Researcher: The target is an ATPase from Paenibacillaceae, or one domain of it: MTTEKPVGLTASVGYQIGVRRTIPVETKHVWDFFLSPEGLSIWLGDIQHLPMQKGQSFQTKDGRSGELRVVKPGGHVRMSWKKADWEEPSTLQVRFLTPSPEKTTISFHQEKLADADTREEMKEHWEQALAKIEAALR

The starting minibinder is: QSRRAELRRLARETAKEAKRRGISDDEAWEIFKELLYRTLKEGEDNEELRFAQIDYFEELIDEQ

Structure prediction before any mutation:
């Protein structure tokens, strides 16, 4: 019997989670909505604008903060991301894949989550965000 | 020869096996991430290497 890490735990980056959903909407529209004030309120928090430049920081009114690390418009964005009461930030990447001209896969992957409960909370958060985004864009 | 090539082979084999078994894309992606993280040694484990392999696997499962 091996002494292995719990599901979702990584060697160097705490707990991780990924969720993804394919929706029948072209990628430019999804990207534009994702970064609109309405879109941001669904997945990120209470903020009117996310600066889409590497090295820029953000702070939402409801206590979420981070820094952009990788920005490829229409493709993917990677950032540090934390809630106000977290001891350490997580790493979040959002990808936009185009399986066909009329469809987009939105993919969230997050690392450096402190514990299994936080991992499950984030899983539910991203799943709900995807459901709301799909509903808004239909 | 390279570690990156070795990890890409792991990704391809995982994707192929998941498809053969009828495992959903979401489950296959989680399986690969778990396998990747268990395979990486602390000295080689860095963000760019991890995300490169995770992104590579995601491209594999999205291919028609």
């Amino acid at each position: 019997m091996t002494t292995e890490k719990p599901v979702g735990l990584t060697a160097s980056v705490g707990y991780q989670i990924g969720v993804r959903r394919t929706i029948p909407v072209e990628t430019k529209h999804v990207w534009d909505f994702f970064l609109s004030p309405e879109g941001l309120s669904i997945w990120l928090g209470d903020i009117q604008h996310l600066p889409m430049q590497k090295g820029q920081s953000f702070q939402t009114k409801d206590g979420r903060s981070g820094e952009l690390r990788v920005v490829k418009p229409g493709g993917h964005v990677r950032m540090s991301w934390k809630k106000a009461d977290w001891e350490e930030p997580s790493t979040l990447q959002v990808r936009f894949l185009t399986p066909s001209p009329e469809k987009t896969t939105i993919s969230f992957h997050q690392e450096k989550l402190a514990d299994a409960d936080t991992r499950e909370e984030m899983k539910e958060h991203w799943e709900q965000a995807l459901a709301k985004i799909e509903a808004a864009l239909r | 020869q390279s570690r990156r090539a070795e990890l890409r082979r792991l990704a391809r084999e995982t994707a192929k096996e998941a498809k053969r078994r009828g495992i959903s894309d979401d489950e296959a992606w989680e399986i690969f991430k778990e396998l990747l993280y268990r395979t990486l040694k602390e000295g080689e484990d860095n963000e760019e290497l991890r995300f490169a392999q995770i992104d590579y696997f995601e491209e594999l499962i999205d291919e028609q």

Where does it sit?

Modeller: Its helices 2 and 3 lie across target strands bearing Q16, H109, E111 and several arginines. All structures and outcomes here are model predictions, and experiments could disagree.

Researcher: The starting design is our template. Take W to Y at position 29, K to W at 33 and D to N at 55. Binder W29 rests on target G18, R20 and H109, K33 hydrogen-bonds to Q16 and H109, and D55 pairs with R95. Is this mutant deleterious?

Modeller: Yes, it is predicted to be. Y29 hydrogen-bonds to target H109, but that may not repay the loss of K33's hydrogen bonds and D55's salt bridge.

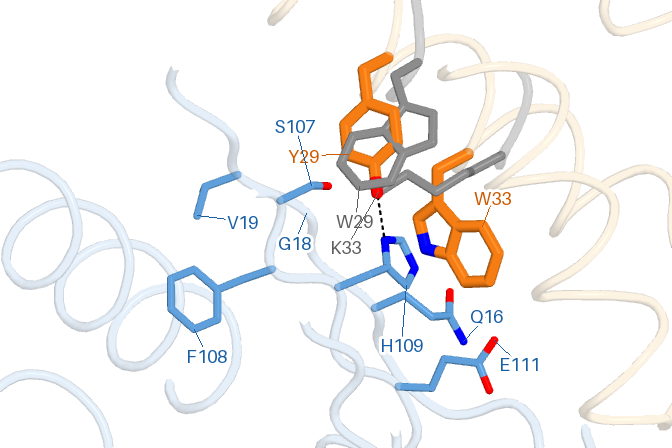
Binder W29Y and K33W near target Q16, G18 and H109, with old side chains gray, new ones orange and target residues blue. Throughout, dashed lines are the polar contacts of just the one model drawn; a bond that most other predictions lack is treated as absent in the text.

Researcher: Sort D to N at 26, W to Y at 29 and D to V at 62 as stronger, weaker or unchanged. All three original residues meet target R20, the aspartates through salt bridges.

Modeller: No real change is predicted. N26 hydrogen-bonds to R20, Y29 leans on it, and V62 lies against target L97 and P99. Nonpolar contact may offset the lost charge pairs.

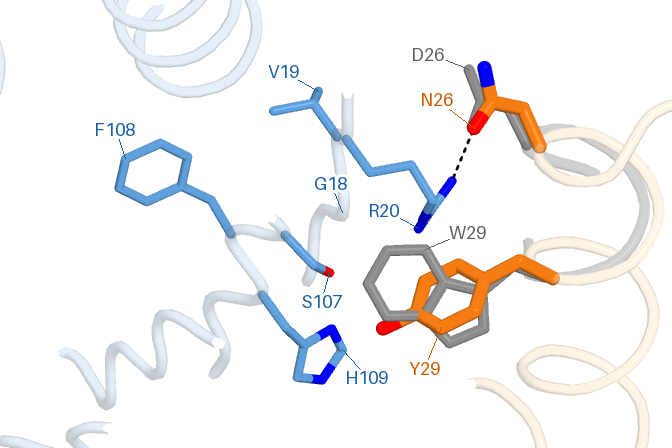
W29Y and D26N near target G18 and R20.

Researcher: Is E to M at 42, D to N at 55 and E to L at 58 a downgrade? Loop residue E42 has no steady partner, D55 pairs with target R95, and E58 with R20 and R95.

Modeller: No, a predicted upgrade, and the new template. M42 settles against target G14, Y15, Q16, E111 and K112, N55 hydrogen-bonds to Q93 and R95, and L58 covers R95 and L97. Added hydrophobic packing plausibly outweighs the lost salt bridges, though no mutation is isolated.

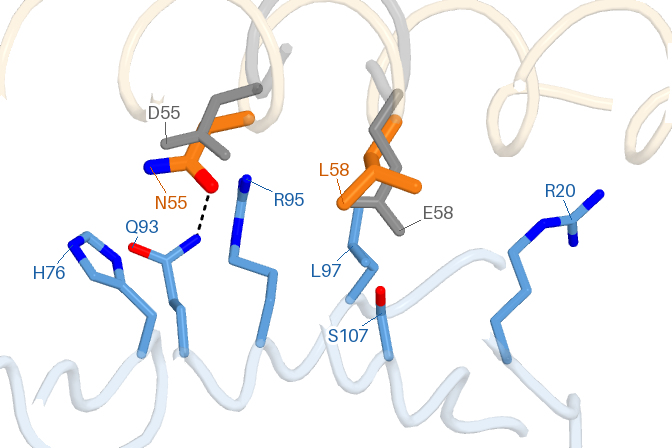
E58L and D55N near target Q93, R95 and L97.

Researcher: Does D to N at 26, W to Y at 29 and Y to R at 37 hurt? D26 and W29 meet target R20, while Y37 lies on Q16 and hydrogen-bonds to H109 and E111.

Modeller: Yes, badly: no reliable complex is predicted. The first two mutations were tolerated earlier, so suspicion falls on losing Y37's ring and hydroxyl.

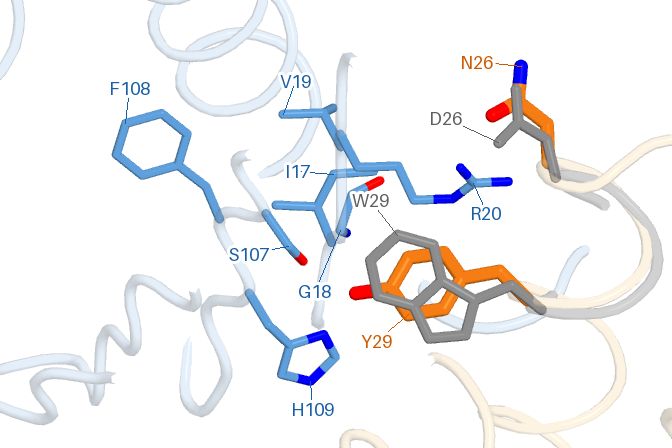
W29Y and D26N overlaid on the template's pose, near target G18 and R20.

Researcher: Which bin takes M to Q at 42, E to Q at 48 and E to M at 59? M42 covers target G14 through Q16, E48 pairs with R78, and E59 with R95.

Modeller: Much weaker predicted binding. Q42 finds no lasting partner and both salt bridges go, so packing and charge probably suffer together.

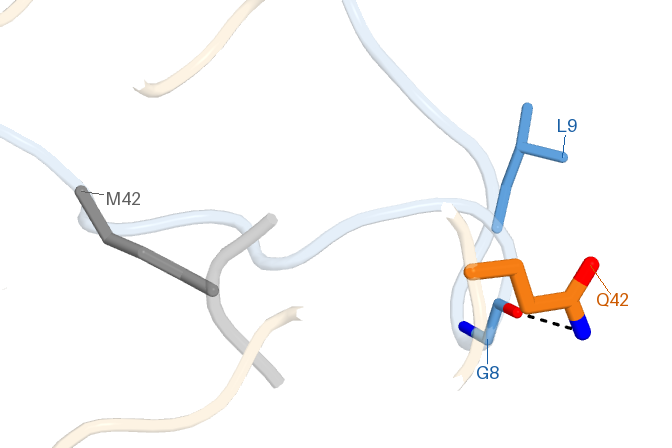
M42Q with target G8 and L9, the old binder overlaid on the new pose.

Researcher: Is D to N at 26, E to D at 34 and N to E at 55 a step down? D26 pairs with target R20, E34 touches V7, and N55 hydrogen-bonds to Q93 and R95.

Modeller: Yes, a steep predicted drop, with the docking left uncertain. Glutamate may be too long for N55's hydrogen bonds.

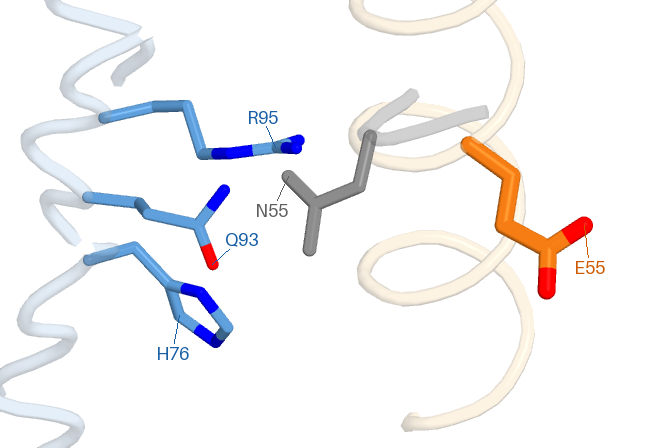
N55E overlaid on the template's pose, near target Q93 and R95.

Researcher: Is K to V at 33, E to L at 47 and L to M at 58 harmful? K33 lies on target Q16 and H109, E47 pairs with R69 and R78, and L58 meets R95 and L97.

Modeller: Yes, severely, and the predictions settle on no pose. Leucine cannot balance two arginines, and valine may lack lysine's reach.

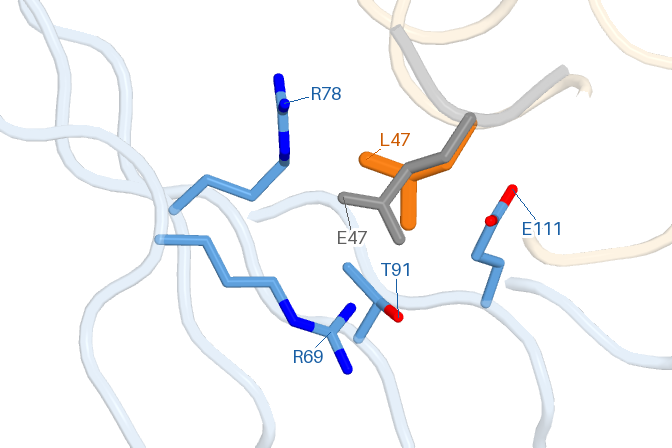
E47L overlaid on the template's pose, near target R69 and R78.

Researcher: Classify D to S at 25, E to D at 30 and Y to H at 37. Both acids only graze the target, while Y37 holds H109 and E111.

Modeller: Far weaker, by prediction. S25 gains a backbone hydrogen bond with target R20, but H37 lies on T10 and V13 instead, and binder M42 loses much of its packing. Tyrosine may support that neighbouring patch.

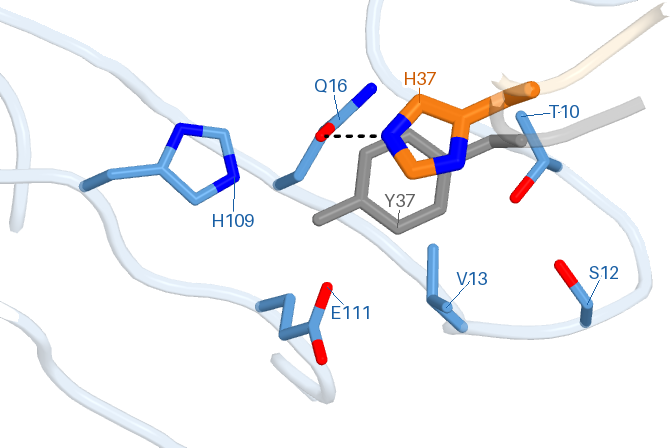
Y37H near target T10, V13, H109 and E111.

Researcher: Would D to E at 25, E to F at 30 and E to P at 34 set us back? The first two skim the target, and E34 touches its V7.

Modeller: Yes, greatly, with no trustworthy pose predicted. Proline probably disrupts helix 2.

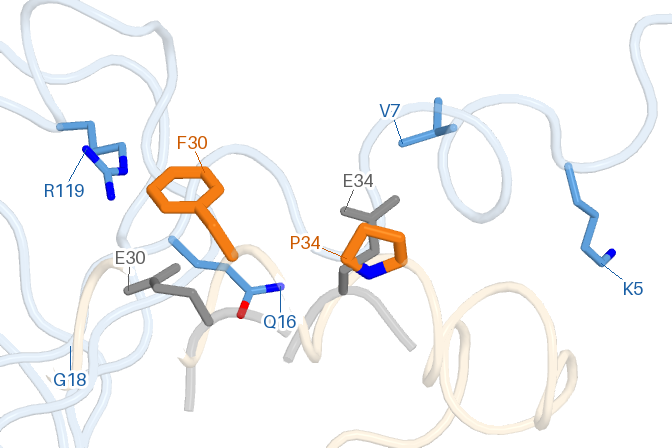
E30F and E34P near target V7 and Q16.

Researcher: Is K to R at 16, W to Y at 29 and D to V at 62 detrimental? K16, in helix 1, has no steady target contact. W29 covers target G18 through R20, and D62 touches L97, P99 and T105.

Modeller: No, it is predicted to be highly advantageous and becomes the template. R16 stays off the interface, Y29 only brushes it, and V62 keeps the same partners, while binder E63 gains a hydrogen bond to target T98's backbone. Valine may suit this largely nonpolar patch, but Y29 and V62 also appeared in a neutral mutant, and contacts do not fully explain the gain.

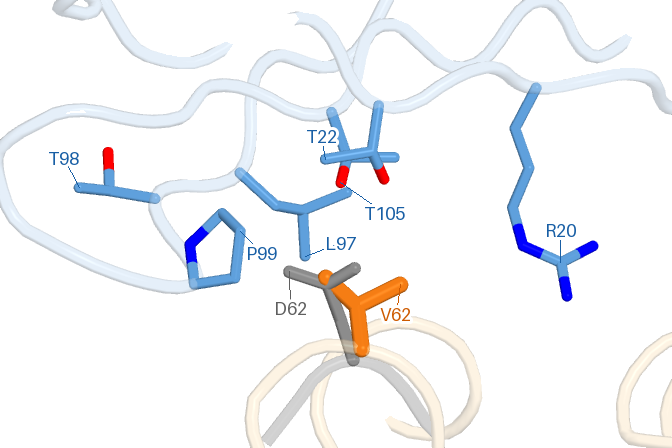
D62V near target L97, P99 and T105.

Researcher: Where do Y to R at 29, F to E at 51 and I to P at 61 fall? Y29 and I61 graze target R20, while F51 spans R78, T91, Q93, H109 and E111.

Modeller: Much weaker in the predictions, with no dependable placement. Glutamate replaces a central ring with a charge near target E111, and proline may distort helix 3.

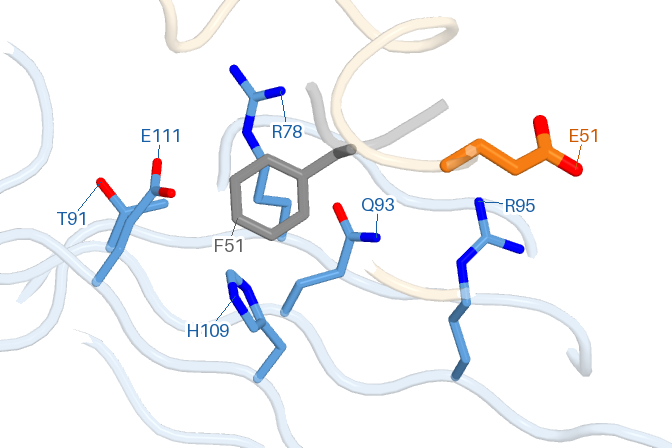
F51E near target R78, H109 and E111.

Researcher: Should Y to R at 37, R to E at 38 and L to D at 58 count as a downgrade? Y37 holds target H109 and E111, R38 has no steady partner, and L58 rests on L97.

Modeller: Yes, a large predicted one, without a convincing complex. Removing both the ring and a leucine pairing probably costs too much packing.

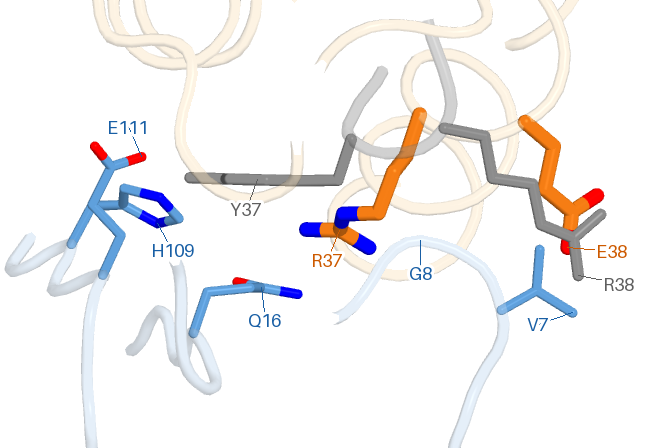
Y37R and R38E overlaid on the template's pose, near target H109 and E111.

Researcher: Does D to N at 25, E to D at 47 and L to H at 58 impair binding? D25 skims target R20, E47 bridges R69 and R78, and L58 meets L97.

Modeller: Yes, strongly, as modelled, and the pose is unresolved. Aspartate may fall short of the arginines, and histidine may suit L97 poorly.

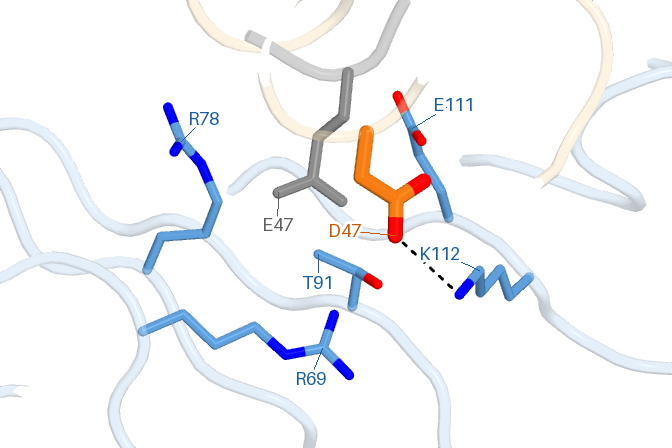
E47D near target R69 and R78.

Researcher: Place E to K at 48, I to L at 54 and L to F at 58. E48 pairs with target R78, I54 sits on H109, and L58 on L97.

Modeller: Far weaker binding is expected, and no firm arrangement emerges. Lysine likely repels R78, and the hydrophobic swaps may fit badly.

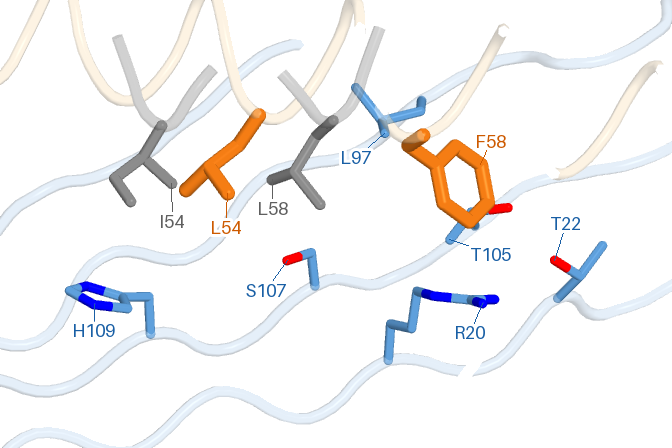
L58F and I54L near target L97 and H109.

Researcher: Is E to Q at 30, F to H at 51 and N to D at 55 a step backward? E30 brushes target Q16, F51 stretches from R78 to E111, and N55 meets Q93 and R95.

Modeller: Yes, a long one by prediction. H51 keeps only target R78 and Q93, and D55 forms no salt bridge with R95. The shrunken contact at 51 seems the likeliest cause.

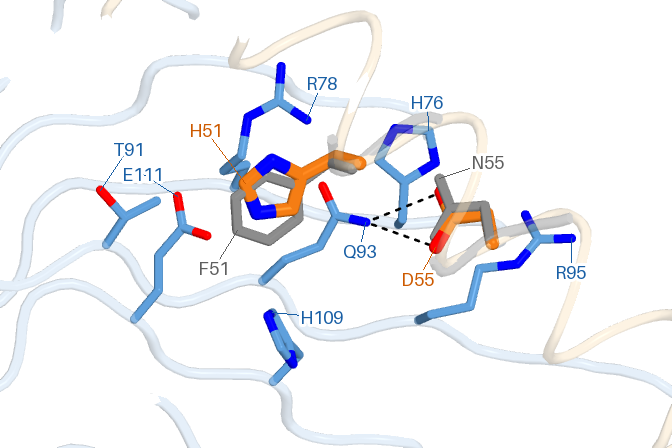
F51H and N55D near target R78, Q93 and R95.

Researcher: Is Y to A at 29, Y to H at 37 and E to M at 63 damaging? Y29 grazes the target, Y37 holds its H109 and E111, and E63 bonds to T98's backbone.

Modeller: Yes, heavily, in the predictions. M63 reaches target P99, but the binder shifts, H37 merely skims V13, and M42 again loses contacts. Histidine apparently cannot replace this tyrosine.

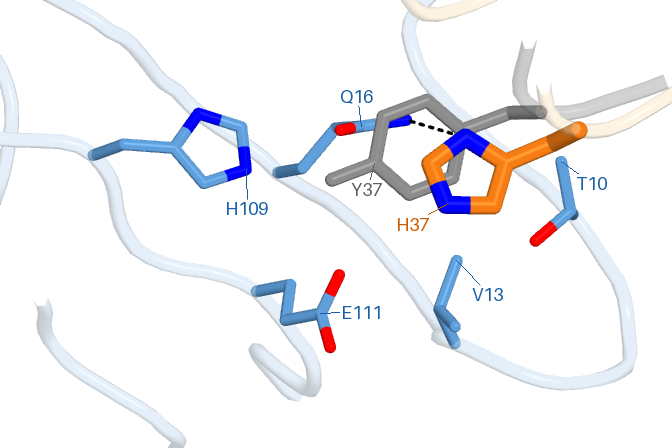
Y37H near target V13, H109 and E111.

Researcher: How would you bin D to E at 26, R to I at 50 and I to Q at 54? D26 pairs with target R20, R50 with E111, and I54 lies on H109.

Modeller: Much weaker predicted binding, with the pose in doubt. Isoleucine cannot pair with E111, and glutamine may cover H109 less well.

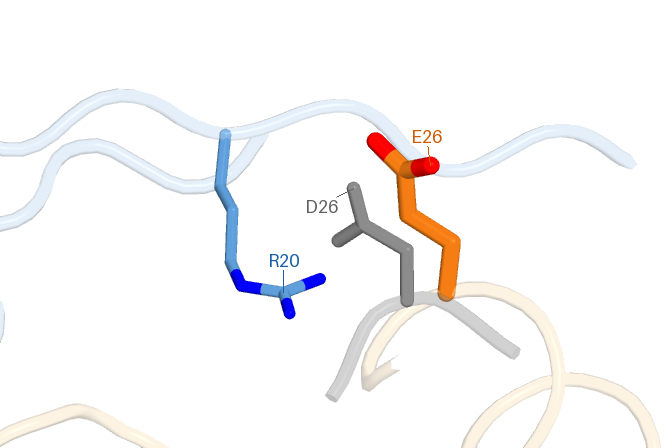
D26E beside target R20.

Researcher: Which design is best overall, and what does this target want?

Modeller: The best carries R16, Y29, M42, N55, L58 and V62, with a confident interface and far better predicted binding than the start: QSRRAELRRLARETAREAKRRGISDDEAYEIFKELLYRTLKMGEDNEELRFAQINYFLELIVEQ

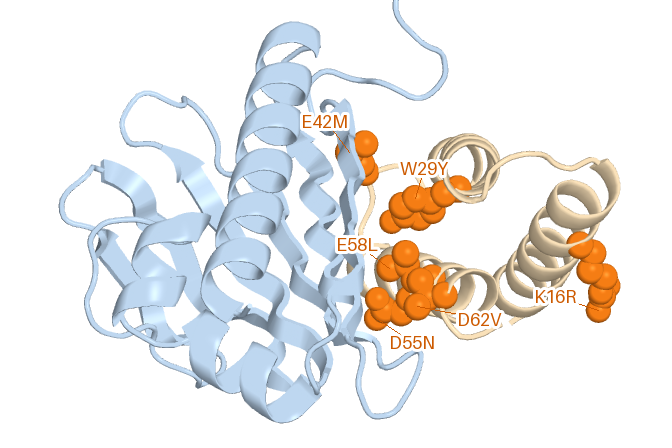
The final complex, target pale blue and binder pale orange, with changed side chains as orange spheres.

Modeller: The predictions favor aromatic Y37 and F51 around target H109 and E111, aliphatic I54 on H109, flexible, nonpolar M42 over G14 through Q16, and L58 and V62 against L97. Polar partners complete the interface: binder K33 for target Q16, N55 for Q93, R50 for E111, and acids at 26, 47, 48 and 59 for the arginines.

They disfavor histidine or charged residues at 37 and 51, polar ones at 42, lysine facing target R78, and proline within the helices. Since mutations always come in threes, each preference remains an inference.